# A minibinder against a DUF2255 domain-containing protein

## The starting interface

The starting design is a 79-residue minibinder that rests its third and fourth helices, and the loop between them, against a DUF2255 domain-containing protein from the Terrabacteria group.

Target: MPGGLRRCRRSPSRSGSSTNSWHPTDSKEQKVTTWTADELNRIGAADELQIASTRPDGSLRSYVTIWAVRVGSDVYVRSAYGSDNPWYRRALASGAGRIKAGGVERDVGFAIASDPEIQQDIDNAYHAKYDRYGARIVGSVVGEHSHEVTVRLLPHEGSTSRWPLEPISSER

Starting design: MKKFKISKEIKRELEEILRKHPHLSKKRRARIRSKLEGEGNPEFALMILVQEYGDEEIQEELEELLEEVREERRRRRRQ

Modelled complex:
């Protein structure tokens, strides 16, 4: 390693070592990035997260207060009691929105996270964070029915992003 | 700590919200009341109710009520 030029080889990928091609076509320049450790800590510690999706004309809908959990380097939310909540359907339809939690405010994309391997960790995170409010009520966001309405929040840097149609790492 | 019941003032505010929105069906009103009265955790009941409505005016009013309940619980925790 002739120490002169160790930088050459790989072009540094700024933030994303991997650009998930999770959005198919919505054309806008989308810049997905990752959560910082500070953001993960703040979001994971905050009791609640406010979530809003964008309308077709680009304006932002009203925020809805929901629960959220951190698992590893990712942030997840779930639609309580299944897929019928309007915020969830709107988030899937638009693919893009914004969140506020723990002093963090970010534009995000929404990706379905149906990989069964992570769902148990997500269930456990909801129990750990929210059982103090009543384990029966937490049942609205844990268990097999909730696994199918799990959304991963994908932070991005200013360009609007759209709902990804095909997450690369999870089949469904 | 299963006794955080909403105050009568918060119940009155809920009824005012329901009265302002006559398009809500009787079944929906009954469900809202039942959820808040049957839960030992009214904050969570309100969070669930906010998610069920797509009408942003009702949603925003329920979000304000949720904030009031959270503030009241925090004050009580401080002794």

All structures here are models, and every effect on binding comes from a computed interface score rather than an experiment.

On binder helix 3, F44, M47, I48 and Q51 cover a patch that includes the target's W67, Y81, W87 and I137. Helix 4 runs along target residues 62 to 65, with salt bridges at either end. Each mutant is made from the working design, the best so far, and compared with it.

## The helix ends and connecting loop

The first mutant combines F44Y and E56Y, and scores below the starting design. Binder F44 lies against the target's W67 and I137, while binder E56 pairs with target R55. The tyrosines add a hydroxyl to a greasy contact and remove a charge. Either might matter, but no reliable pose emerges, and the starting design stays.

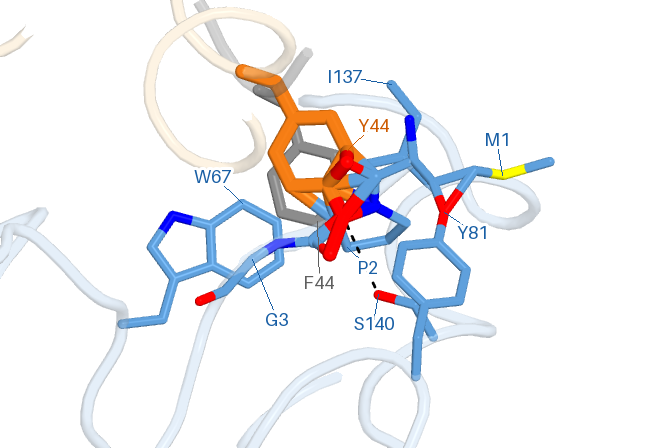
F44Y, with the old side chain gray, the new one orange and target residues, including W67, Y81 and I137, blue. Throughout, dashed lines are the polar contacts of just the one model drawn; the text goes by what most predictions agree on, which may be fewer bonds.

With Y53M and G54K, both in the loop, the mutant scores above the starting design. Binder residue 53 only grazes the target before and after. Binder G54 offered a backbone hydrogen bond to target R90, whereas K54 lies against target D84 and forms a salt bridge with it. The pose also shifts: binder F44 gains target Y133 and binder E52 gains target Y81, while binder Q51 trades its hydrogen bond to target W87 for a backbone bond to N85. The new charge pair may help, but the substitutions cannot be judged separately. Both enter the working design.

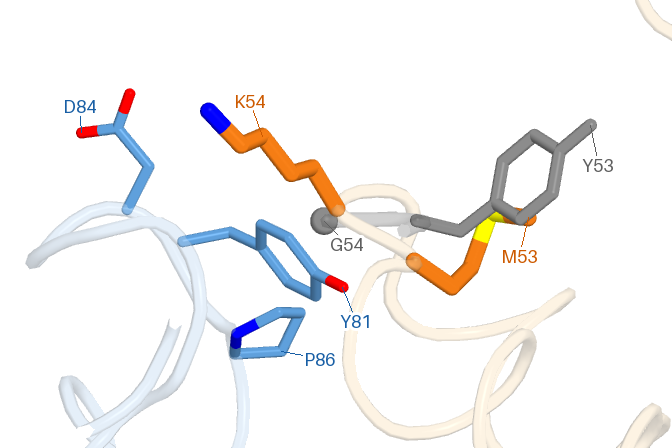
G54K and Y53M near target Y81, D84 and P86, with the old binder laid onto the new pose.

D55W with L66F scores far below this working design. Binder D55 just brushes target P86, and binder L66 rests on target T65. The aromatic replacements may be too bulky, though without a dependable pose that remains a guess.

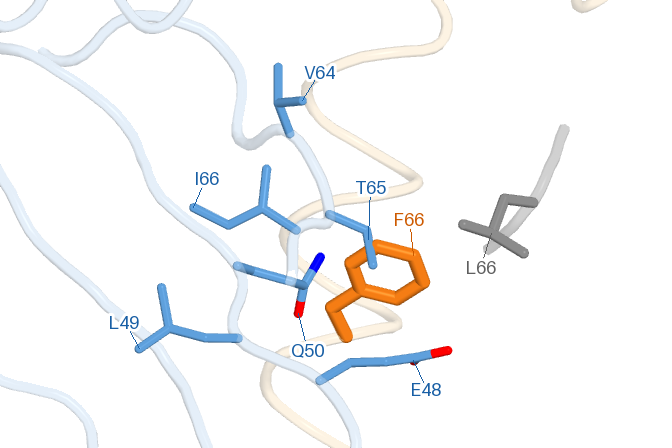
L66F near target E48, V64 and T65, overlaid on the earlier pose.

Pairing D55G with E56K also gives a score far below the working design. Since the shift, binder E56 forms salt bridges with target R61 and R90. Lysine would bring a positive charge to those arginines, and glycine could loosen the loop. The mutant finds no convincing placement.

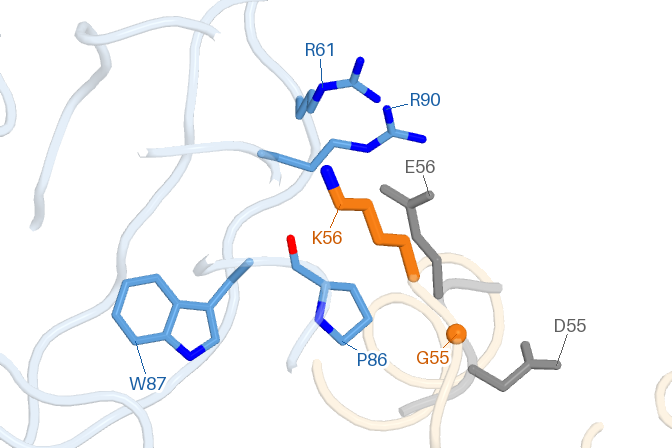
E56K and D55G near target R61, P86 and R90, overlaid on the earlier pose.

## Along the target strand

The mutant carrying M47R and E63L falls far below the working design. Binder M47 fits against target E48, T65 and W67. Binder E63 lies along target Y63, V64 and T65, hydrogen bonding to Q50 and to both the side chain and backbone of T65. Leucine cannot make those bonds, and arginine puts a charge where methionine packed. The resulting pose is uncertain.

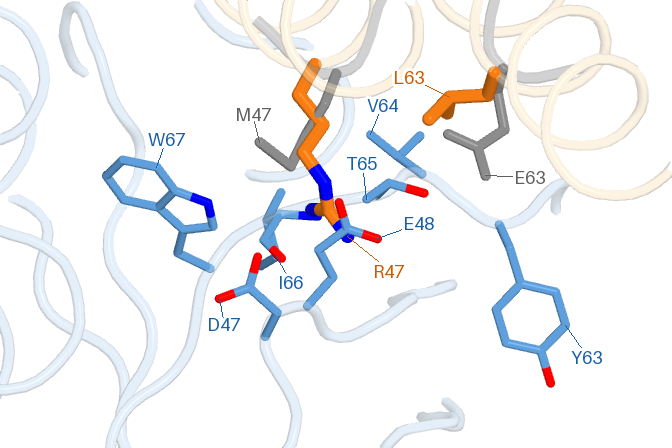
E63L and M47R near target E48, T65 and W67, overlaid on the earlier pose.

F44Y returns alongside E63R, and the pair scores far below the working design. Binder F44 now sits on target Y133 and I137. At binder position 63, arginine donates hydrogen bonds but cannot accept one from the target's backbone NH as glutamate can. No trustworthy pose shows which change matters.

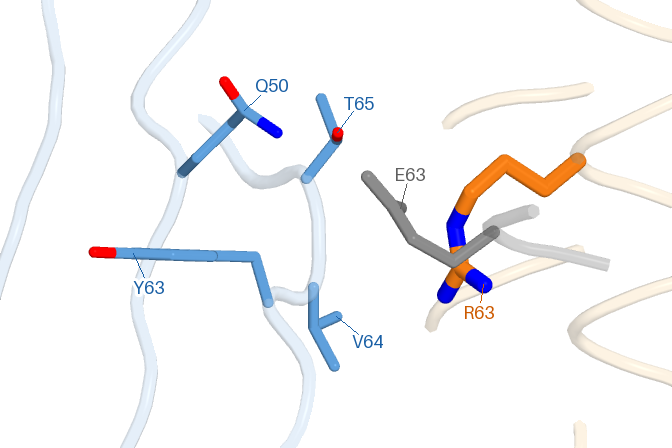
E63R beside target Q50, Y63, V64 and T65.

For E63M with L66N, the score is far below that of the working design. Both binder positions meet target T65. Methionine keeps the reach of glutamate without its carboxylate, while asparagine makes a nonpolar contact polar. Both may suit the threonine poorly, although the model cannot place this mutant with confidence.

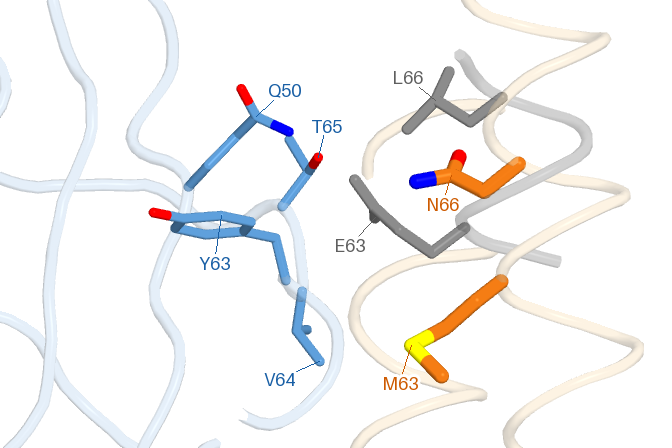
E63M and L66N near target Q50, V64 and T65.

E60Q and E63I together score far below the working design. Binder E60 leans on target S62, and glutamine preserves its shape. Isoleucine at 63 gives up the side-chain hydrogen bonds, making it the likelier cause, but there is no settled pose to check.

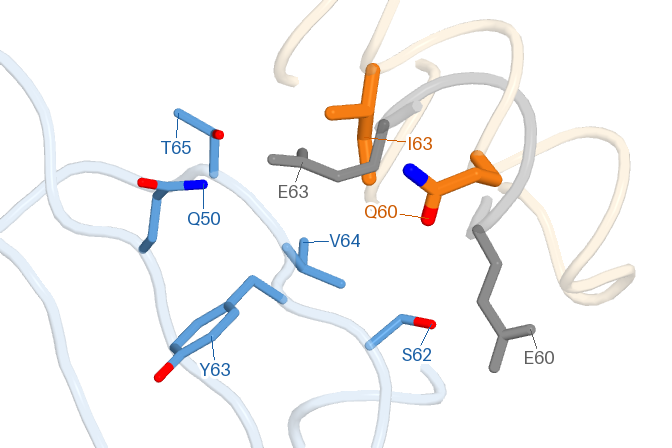
E63I and E60Q near target S62, Y63 and T65.

Next come Q51H and E63N, which land far below the working design. Binder Q51 packs against target I66, where a rigid ring may fit badly. Asparagine at 63 is polar, but shorter than glutamate and uncharged. The new contacts cannot be read reliably.

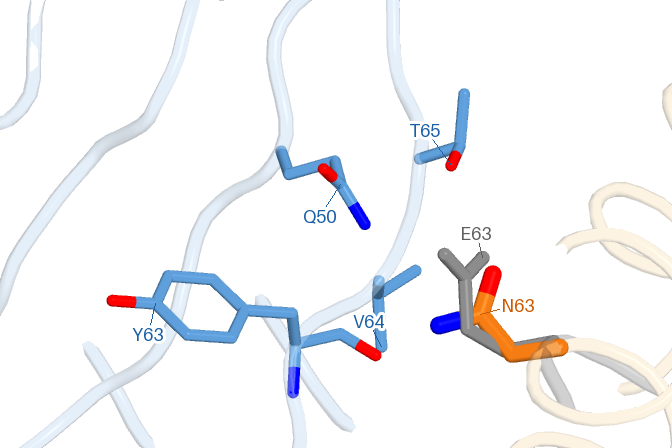
E63N beside target Q50, V64 and T65, overlaid on the earlier pose.

Combining F44W with E63D puts the mutant far below the working design. Here the new contacts can be read. Binder W44 keeps target Y133 and touches D47, but leaves I137. Binder D63 retains the hydrogen bonds to target T65 while losing Q50 and Y63, and binder R70 loses its own bond to T65. Bonding to the threonine is evidently not enough, and the lost packing may contribute.

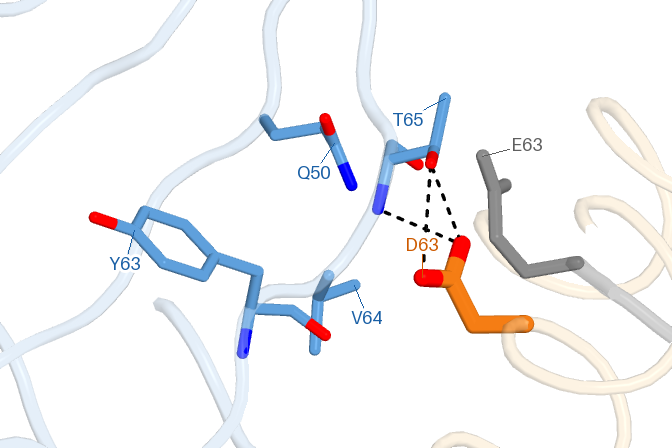
E63D beside target Q50, Y63, V64 and T65.

## Around the target's N85 and W87

The E56A and Q59M mutant scores far below the working design. Alanine removes binder E56's attraction to target R61 and R90. Binder Q59 lies on target V64 and P86 and hydrogen bonds to N85; methionine could imitate the packing, but hardly the bond. These losses are plausible causes, though the pose is unresolved.

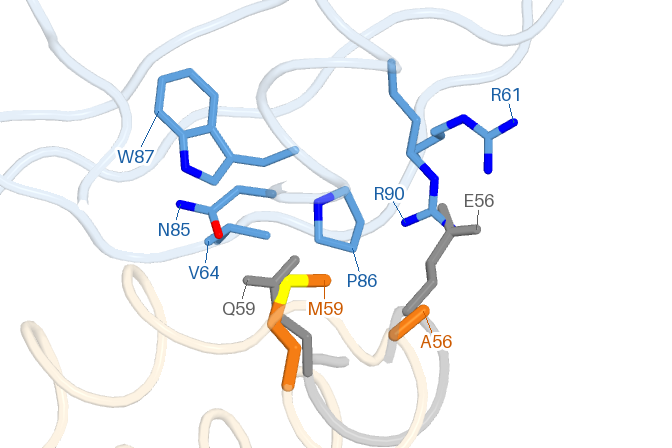
Q59M and E56A near target R61, N85, P86 and R90.

Q51N with R70K scores far above the working design. Binder Q51 touched target I66 and bonded to N85 through backbone. The shorter N51 keeps that bond, packs against target Y81, and adds hydrogen bonds to N85, W87 and the backbone of T65. Binder K70 preserves the salt bridge to target E48 but drops arginine's bond to T65.

Elsewhere, binder K54 exchanges its salt bridge with target D84 for a hydrogen bond to the backbone of Y81. Binder E63 lets go of target Q50, and binder E43 no longer sits close to the like-charged target E48. The network around N51 is the most appealing explanation, since it ties the target's strand to its neighbouring loop and helix, but K70 may contribute. Both substitutions are carried forward.

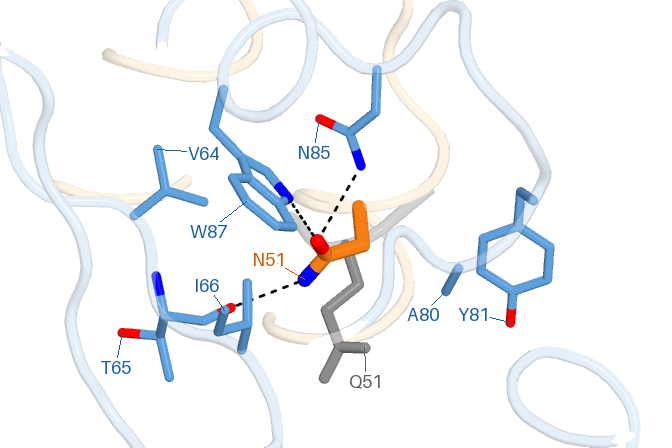
Q51N among target T65, I66, Y81, N85 and W87.

## The aromatic patch and neighbouring strand

Against this new working design, M47D with E52M scores far below. Aspartate replaces binder M47's packing surface with a negative charge near target E48, which could repel it. Binder E52 rests on target Y81, a contact methionine might preserve. With no credible pose, neither idea can be confirmed.

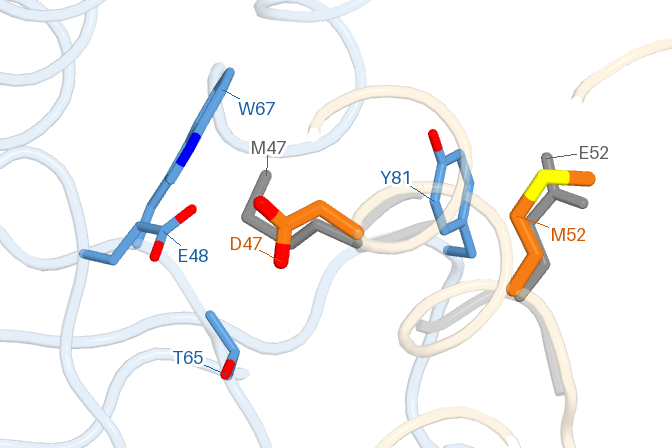
M47D and E52M near target E48, W67 and Y81, overlaid on the earlier pose.

A mutant with E52N and E63V ends up far below the working design. Asparagine offers less length to lay against target Y81. Valine cannot reproduce binder E63's hydrogen bonds to target T65, and it is a poor helix former. The binder's position becomes uncertain.

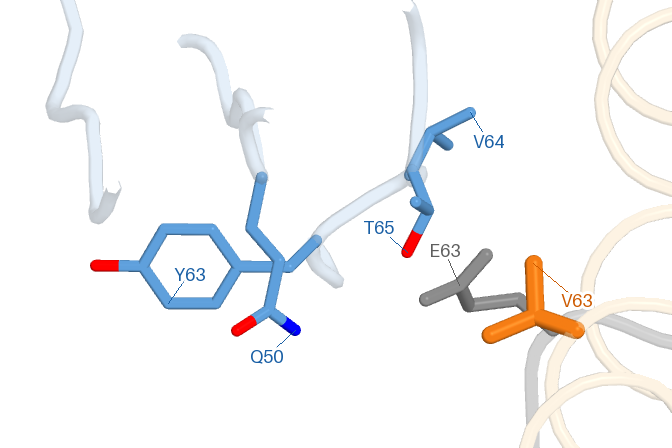
E63V beside target Q50, Y63, V64 and T65.

E63R, this time with K70N, scores far below the working design. It reverses the binder's charge beside target T65 and removes the lysine that pairs with target E48. Either could unsettle helix 4, and no dependable pose is found.

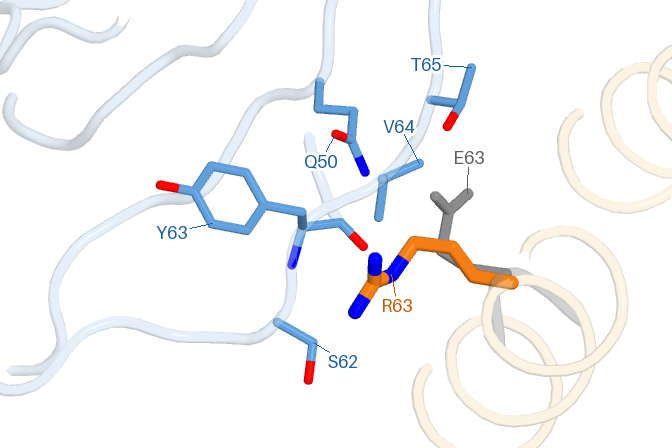
E63R near target S62, Y63 and T65, overlaid on the earlier pose.

When N51Y accompanies E63V, the score drops far below the working design. Tyrosine is probably too large to reproduce binder N51's bonds to target T65, N85 and W87, while valine removes the other side chain bonded to T65. Again the model offers no firm placement.

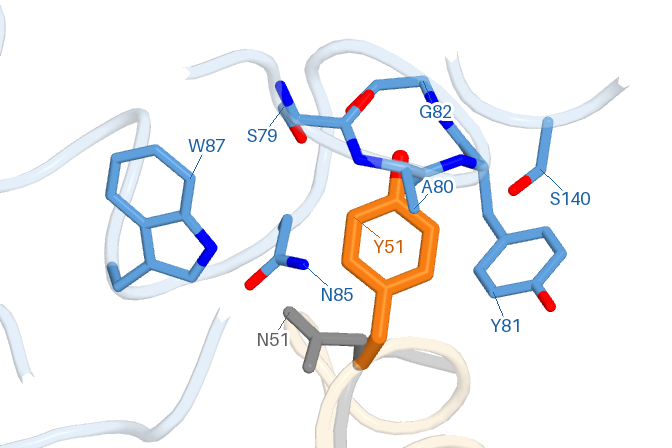
N51Y near target Y81, N85 and W87, overlaid on the earlier pose.

## What the target wants

The best design overall carries Q51N, Y53M, G54K and R70K. It scores far above the start, and its interface is predicted with confidence.

Final design: MKKFKISKEIKRELEEILRKHPHLSKKRRARIRSKLEGEGNPEFALMILVNEMKDEEIQEELEELLEEVKEERRRRRRQ

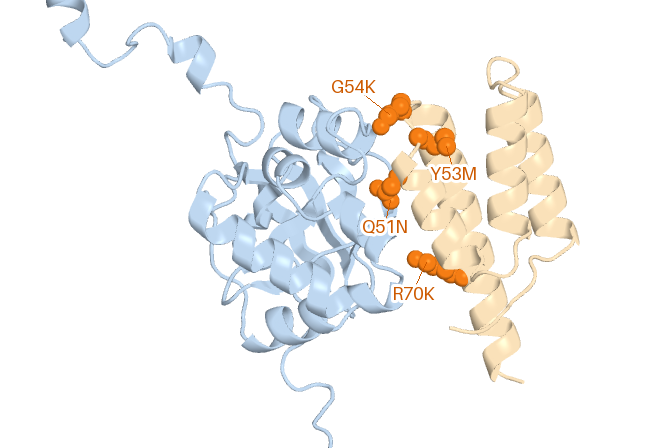
The final complex, with the target pale blue, the binder pale orange and side chains that differ from the start as orange spheres.

The predictions favor a polar centre: a compact amide at binder position 51 linking target T65, N85 and W87, and glutamate at 63 lying along the strand and bonding to T65. Every mutant that replaces E63 scores far lower, even with aspartate. Each also carries a second substitution, so this is a consistent pattern rather than an isolated effect.

Around that centre, the favored design packs F44 against target W67, Y133 and I137, M47 against W67, and L66 against T65. Binder Q59 bonds to target N85 and W87, while binder E52 and K54 meet target Y81. Charges are complementary at the edges, with binder E56 facing target R61 and R90, and binder K70 facing target E48.

The predictions argue against replacing E63, removing the acid at 56, charging position 47, or putting larger rings at 44 and 51. Because all substitutions come in pairs, these cautions remain inferences.